# Shaping a minibinder against very short patch repair endonuclease

The starting design is a 63-residue minibinder that lays two helices against very short patch repair endonuclease, a bacterial DNA repair enzyme. All structures and binding outcomes here are computed, not measured.

Starting binder: MSSKEKIEELKEILRIGMRALYEIAIMIYEDEDPEEVMEDYMELKEFVINVLEEYLEEEEKLQ

Target: MSPEKRSAVMARIKGRDTGPERAVAEALRARGWDFETHARDLPGRPDILFREAGVAVFVDGDFWHGWKFPQWKDKLSEKWEAKIEANRQRDARNFRRLRRAGWRVVRIWEHQIGRDLPACIARIESLLPPCDGACIGSVTTRG

On binder helix 1, I13, I16, A20 and I24 cover an aromatic patch formed by target F63, W64 and W72, while binder R19 pairs with target D17 and E110. On helix 2, L44 meets target F63, and F47 lies against target K75 and L76. The binder's D40, E43 and E54 form salt bridges with target lysines.

Each variant is built on, and compared with, the best design so far, called the template. Target residues are always labelled as such; all others belong to the binder.

## 1. L10I

If you make L10I in this binder, predicted binding drops sharply. L10, on helix 1, only grazes target K75, and the variant cannot be placed reliably on the target. Isoleucine branches closer to the backbone and may suit the helix less well, but the contacts do not explain so large a loss.

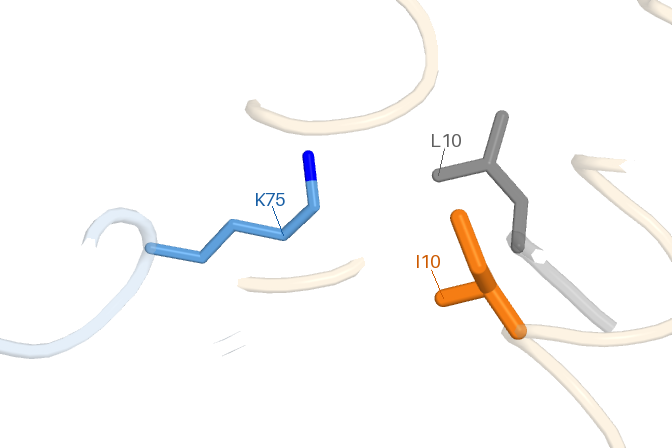
L10I overlaid on the template's pose near target K75, with the old side chain gray, the new one orange and the target blue. Here and below, any dashes link polar atoms that lie close in one sampled model; a bond that most other predictions lack is treated as absent in the text.

## 2. Y29F

Variant Y29F is predicted to bind about as well as the template, which stays unchanged. Y29, late in helix 1, rests on target M10 and K14. Phenylalanine, lacking the hydroxyl, keeps no lasting contact, while E12 gains a salt bridge to target K68. The tyrosine's contacts may be dispensable, or the new bridge may offset them.

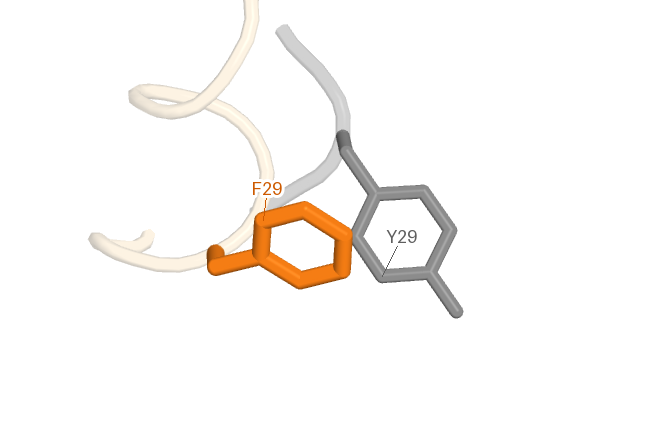
Y29F, with the old binder overlaid on the new pose and no target residue near enough to draw.

## 3. A20V, Y29N, E30D

With A20V, Y29N and E30D introduced on helix 1, predicted affinity falls steeply, and no dependable binding pose emerges. E30 has no regular target partner in the template, and variant 2 tolerates losing Y29's contacts. Suspicion therefore falls on valine crowding target F63, where the small A20 sits, though no mutation is tested alone.

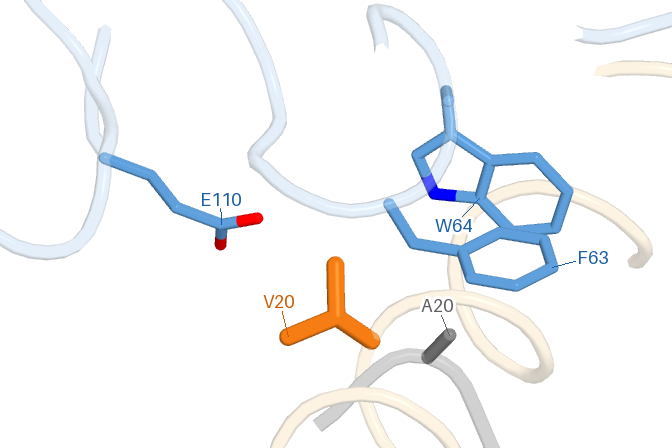
A20V overlaid on the template's pose, with target F63, W64 and E110.

## 4. I24V

For I24V, predicted binding is higher, and this variant becomes the template. Valine is one carbon smaller but still reaches from helix 1 to target W64, and L44 gains a contact with target W80. Trimming the side chain plausibly lets the helices settle better against the aromatic patch.

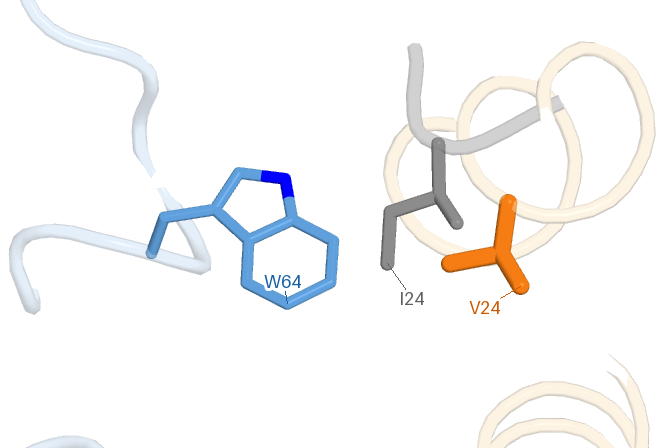
I24V beside target W64.

## 5. I13V, E39Y, E43Q

What I13V, E39Y and E43Q do together is greatly reduce predicted binding, leaving the pose uncertain. In the template, I13 touches target W72 and K75, and E39 just brushes target K79. E43, on helix 2, forms a salt bridge with target K79 and a hydrogen bond with target W80. Neutral glutamine cannot keep that bridge, which is one possible cause among the three changes.

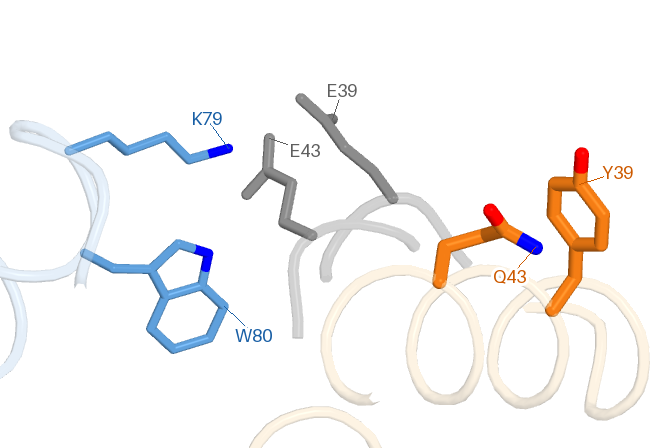
E43Q and E39Y overlaid on the template's pose, with target K79 and W80.

## 6. E39M, D40S, F47D

When E39M, D40S and F47D are modelled on helix 2, the complex is strongly destabilized and has no clear arrangement. E39 is marginal, but D40 lies against target W80 and pairs with target K83, and F47 covers target F63, K75 and L76. Losing a salt bridge and putting a charge in a nonpolar site could both contribute.

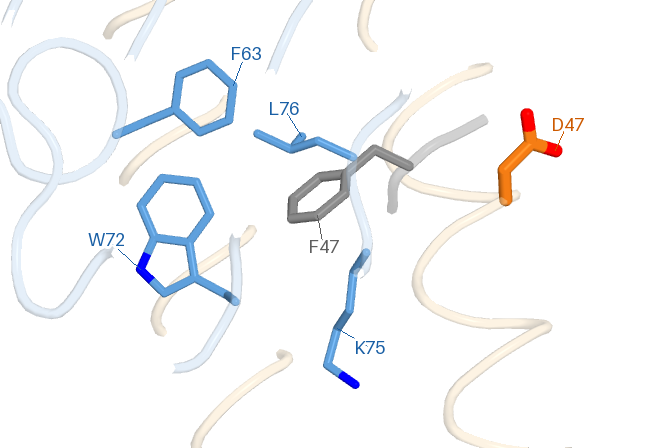
F47D overlaid on the template's pose, with target F63, W72, K75 and L76.

## 7. F47K

If you make F47K alone, predicted binding goes far down, with no trustworthy pose. Lysine replaces a flat ring with a flexible, charged chain. It probably covers target F63 and L76 poorly, and target K75 may repel it.

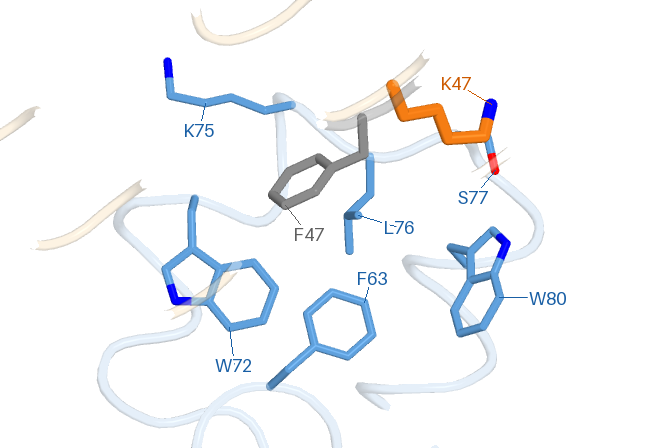
F47K overlaid on the template's pose, with target residues including F63, K75 and L76.

## 8. I16R

Variant I16R is predicted to be a severely compromised binder, and its placement is unresolved. I16 sits midway along helix 1, among target D62, F63, W67 and W72. Arginine could in principle pair with the aspartate, but this largely aromatic site seems unable to house a long, charged side chain.

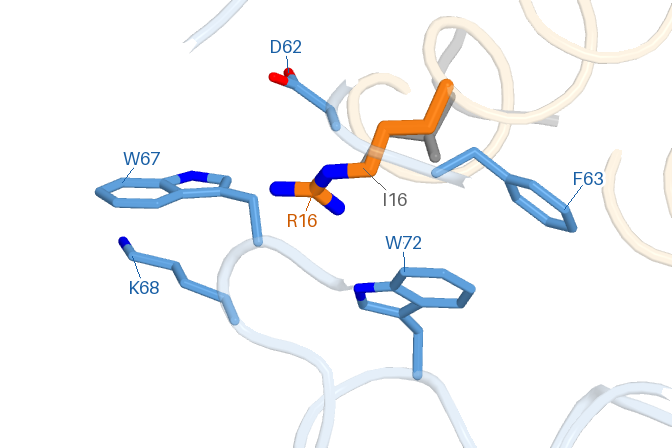
I16R among target D62, F63, W67, K68 and W72.

## 9. L44M

With L44M introduced on helix 2, predicted affinity falls. Methionine touches target F63 and W80 just as leucine does, but A20 loses its contact with target W64, and E23 now leans on that ring. The longer, more flexible side chain may disturb the neighbouring fit even while keeping its own partners.

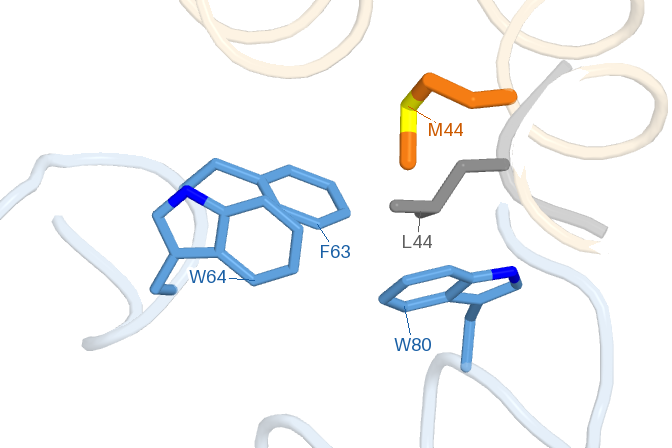
L44M with target F63, W64 and W80.

## 10. E12R, V24E, L44Y

For E12R, V24E and L44Y together, predicted binding is much lower, and the pose is unreliable. E12 only skims target W67, whereas V24 meets target W64 and L44 meets target F63 and W80. A charge at 24 and a bulky polar ring at 44 both look ill suited to this surface, though their effects cannot be separated.

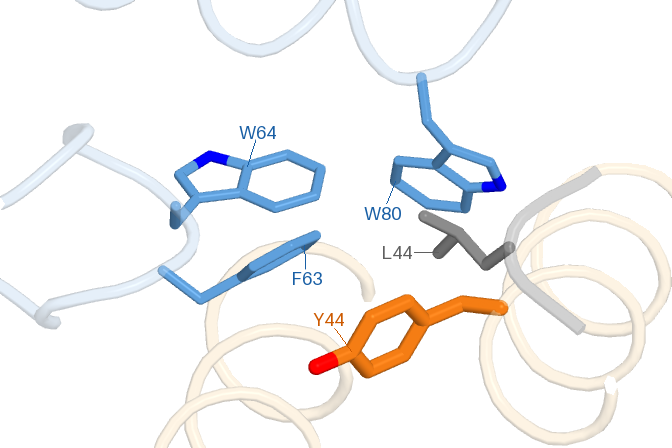
L44Y with target F63, W64 and W80.

## 11. E43R

What E43R does is cut predicted binding drastically, with no convincing pose remaining. The glutamate pairs with target K79 and hydrogen-bonds to target W80. Arginine reverses the charge and is a poor hydrogen-bond acceptor, so it likely forfeits both interactions.

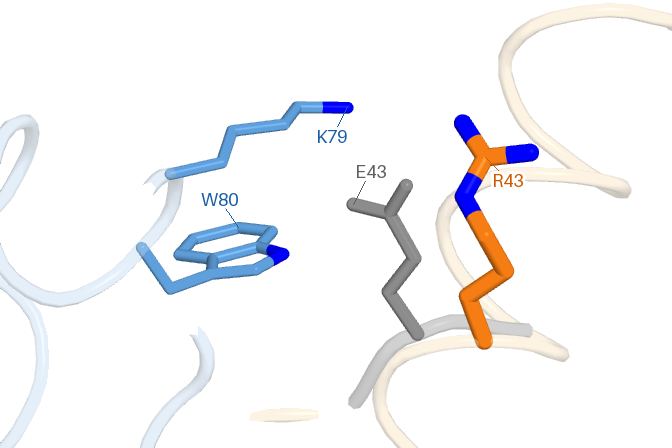
E43R overlaid on the template's pose, with target K79 and W80.

## 12. F47I

When F47I is modelled, the complex is destabilized. Isoleucine still contacts target K75 and L76 but no longer reaches target F63. V51 picks up target K75, while packing is lost between A20 and target W64 and between E43 and target W80. The penalty is milder than with lysine, suggesting that a smaller nonpolar side chain does part of the ring's job.

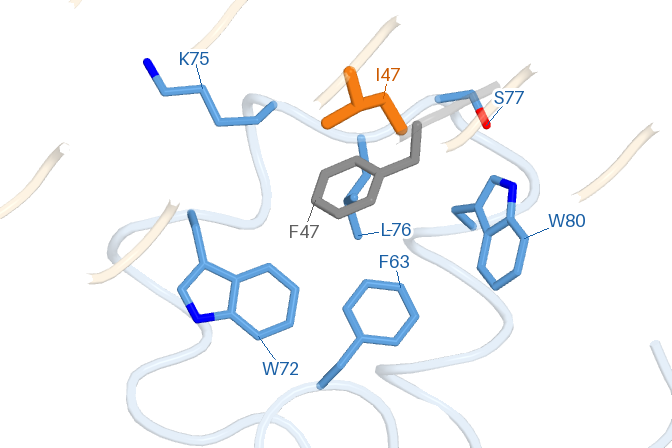
F47I with target residues including F63, K75, L76 and W80.

## 13. R15K, I16L, V24I

If you make R15K, I16L and V24I on helix 1, predicted binding goes down. Lysine drops R15's salt bridge to target D62, and leucine loses I16's contact with target W67. The restored I24 touches target W80 as well as target W64, but L44 loses target W80 and I13 loses target K75. Undoing the favourable I24V probably accounts for some of the decline.

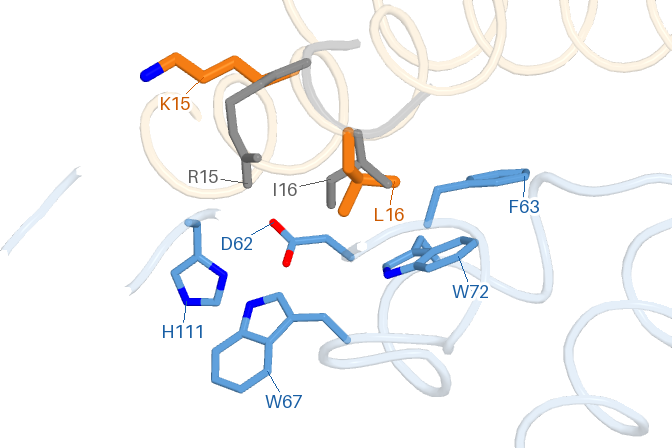
I16L and R15K with target D62, F63, W67, W72 and H111.

## 14. I16V, R19E, E30R

The variant carrying I16V, R19E and E30R is predicted to be a weaker binder, and its pose shifts. V16 no longer reaches target W67. The charge reversals remove R19's salt bridges to target D17 and E110, and the one E30 makes to target K14 in this template. E19 instead hydrogen-bonds to the backbone of target D62 and F63, close to that aspartate's negative charge. New contacts with target Q71 and S77 apparently fail to compensate, and A20 and E23 lose their interactions with target W64.

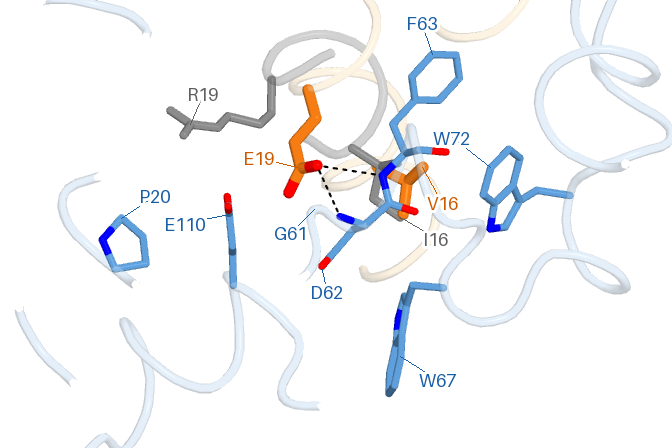
R19E and I16V with target residues including D62, F63, W67 and E110.

## 15. R19E, E43Q, L44K

With R19E, E43Q and L44K introduced, predicted affinity plunges, and the binder finds no settled position. The first two mutations remove the charges that pair with target D17, E110 and K79. The third puts a charge where leucine meets target F63 and W80. Any of these could be costly.

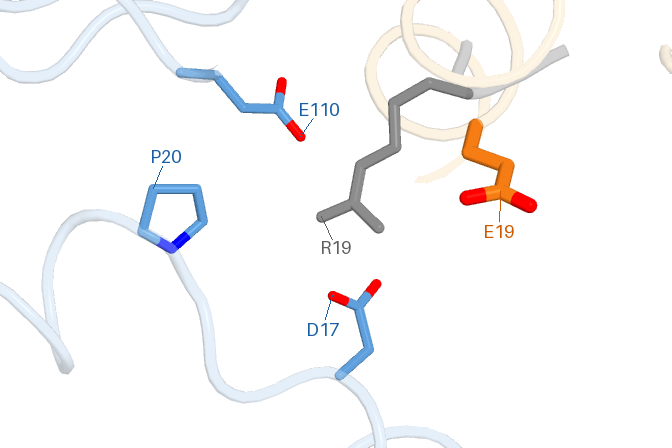
R19E overlaid on the template's pose, with target D17, P20 and E110.

## 16. F47Y

For F47Y, predicted binding is far lower, with no well-defined pose. Tyrosine adds only a hydroxyl to the ring that lies against target F63, K75 and L76. That group may lack room or a hydrogen-bond partner. Together with the other substitutions here, this suggests a site sensitive to both polarity and shape.

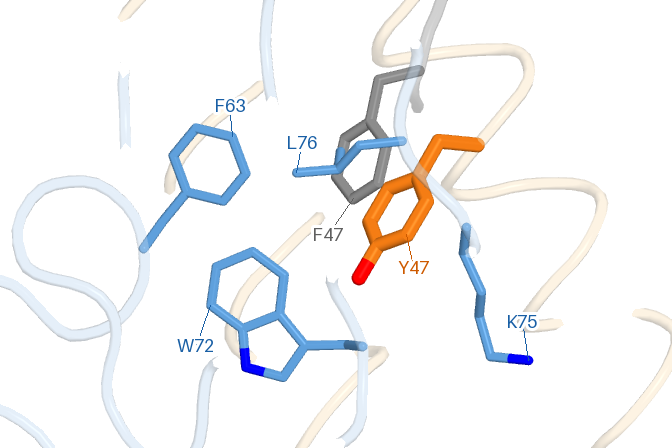
F47Y with target F63, W72, K75 and L76.

## 17. E12Y

What E12Y does is reduce predicted binding. On helix 1, E12 hardly reaches target W67, whereas tyrosine lies against target W67 and D62 and hydrogen-bonds to the latter. However, R15 loses its salt bridge to that same aspartate. The added contacts may be worth less than the interaction they displace.

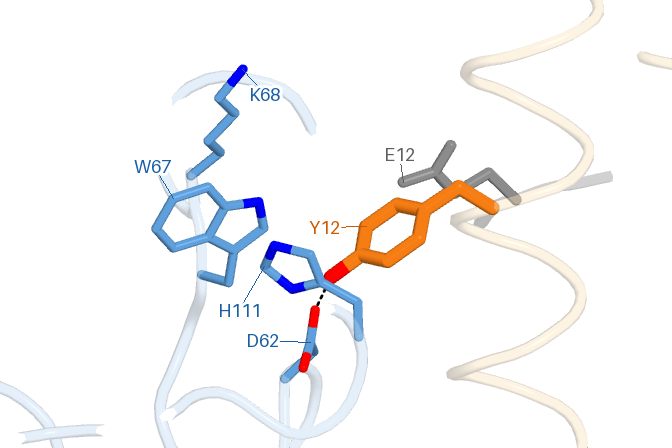
E12Y with target D62, W67, K68 and H111.

## 18. E9Q, E36Q, E53N

When E9Q, E36Q and E53N are modelled, the complex is stabilized, and all three join I24V in the template. On helix 1, Q9 rests against target Q71, which E9 only grazes. On helix 2, Q36 comes just within reach of target K79, while position 53 remains without a regular partner. The closer contact may help, as may reducing repulsion within a very acidic binder, but no single mutation can take the credit.

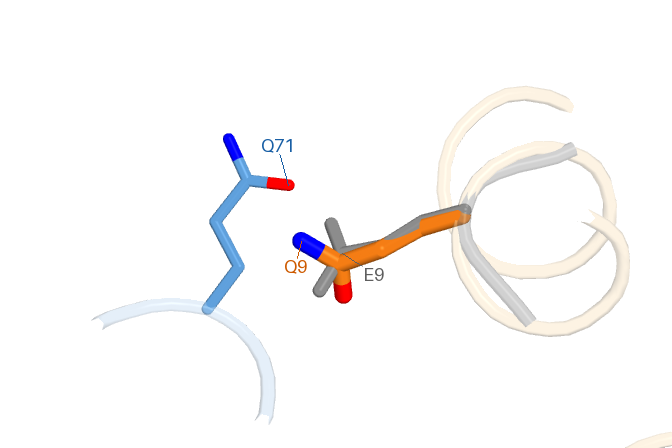
E9Q beside target Q71, with the old binder overlaid on the new pose.

## 19. G17M, D31S, E32P

If you make G17M, D31S and E32P, predicted binding goes up, and all three are kept. G17, on helix 1, has no lasting target contact, whereas methionine reaches target F63, K75 and L76. F47 gains target S77 and W80, and V51 gains target K75. In exchange, E12 loses a hydrogen bond to target W67, and target K79 loses its salt bridge with D40 and its packing with E43.

Filling a nonpolar gap is an appealing explanation. However, S31 and P32, though not in contact with the target, could also help by shaping the loop between the helices.

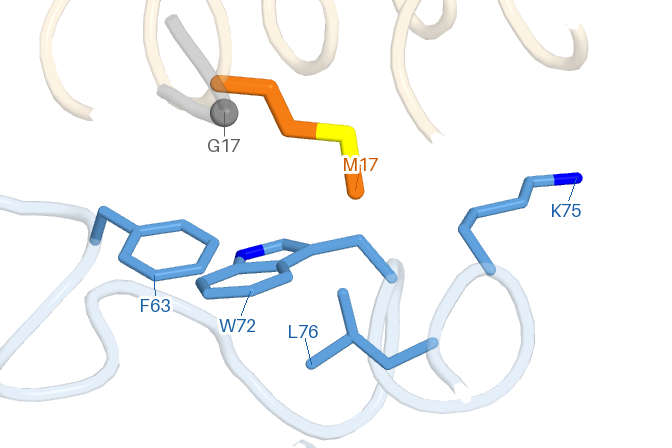
G17M with target F63, W72, K75 and L76.

## The resulting design

Variant 19 is the best overall, carrying E9Q, G17M, I24V, D31S, E32P, E36Q and E53N. It is predicted to bind far better than the starting design, and its interface is modelled with confidence.

Final binder: MSSKEKIEQLKEILRIMMRALYEVAIMIYESPDPEQVMEDYMELKEFVINVLNEYLEEEEKLQ

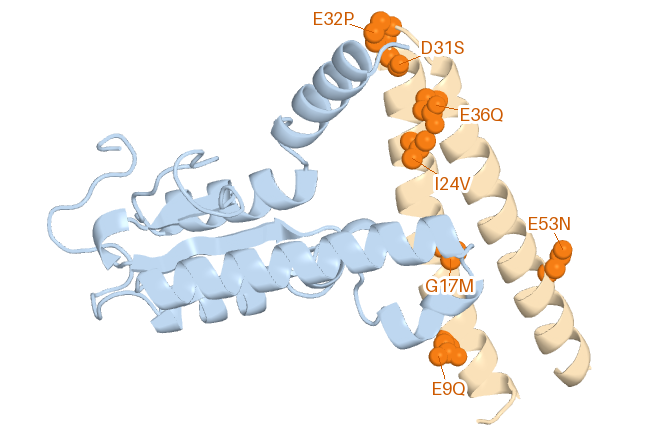
The whole final complex, with the target pale blue, the binder pale orange and side chains that differ from the start as orange spheres.

## What this target wants from a binder

The predictions favour a closely fitted nonpolar face over target F63, W64, W72, L76 and W80, supplied by binder positions 13, 16, 17, 20, 24, 44 and 47. Single mutations support isoleucine over arginine at 16, valine over isoleucine at 24, leucine over methionine at 44, and phenylalanine over isoleucine, lysine or tyrosine at 47. Isoleucine at 13, methionine at 17 and a small alanine at 20 also look preferable, although that evidence comes from combined mutations.

Around this face, the predictions favour complementary charges, most clearly glutamate at 43 beside target K79 and W80. The final model also pairs R15 with target D62, R19 with target E110, E12 with target R115 and E54 with target K75. Neutral amides are acceptable at the peripheral positions 9, 36 and 53.

The predictions argue against charged or polar groups in the nonpolar face, against reversing paired charges, and against adding a contact at the expense of a salt bridge. Even conservative swaps need checking, since both F47Y within the interface and L10I at its edge carry large predicted penalties.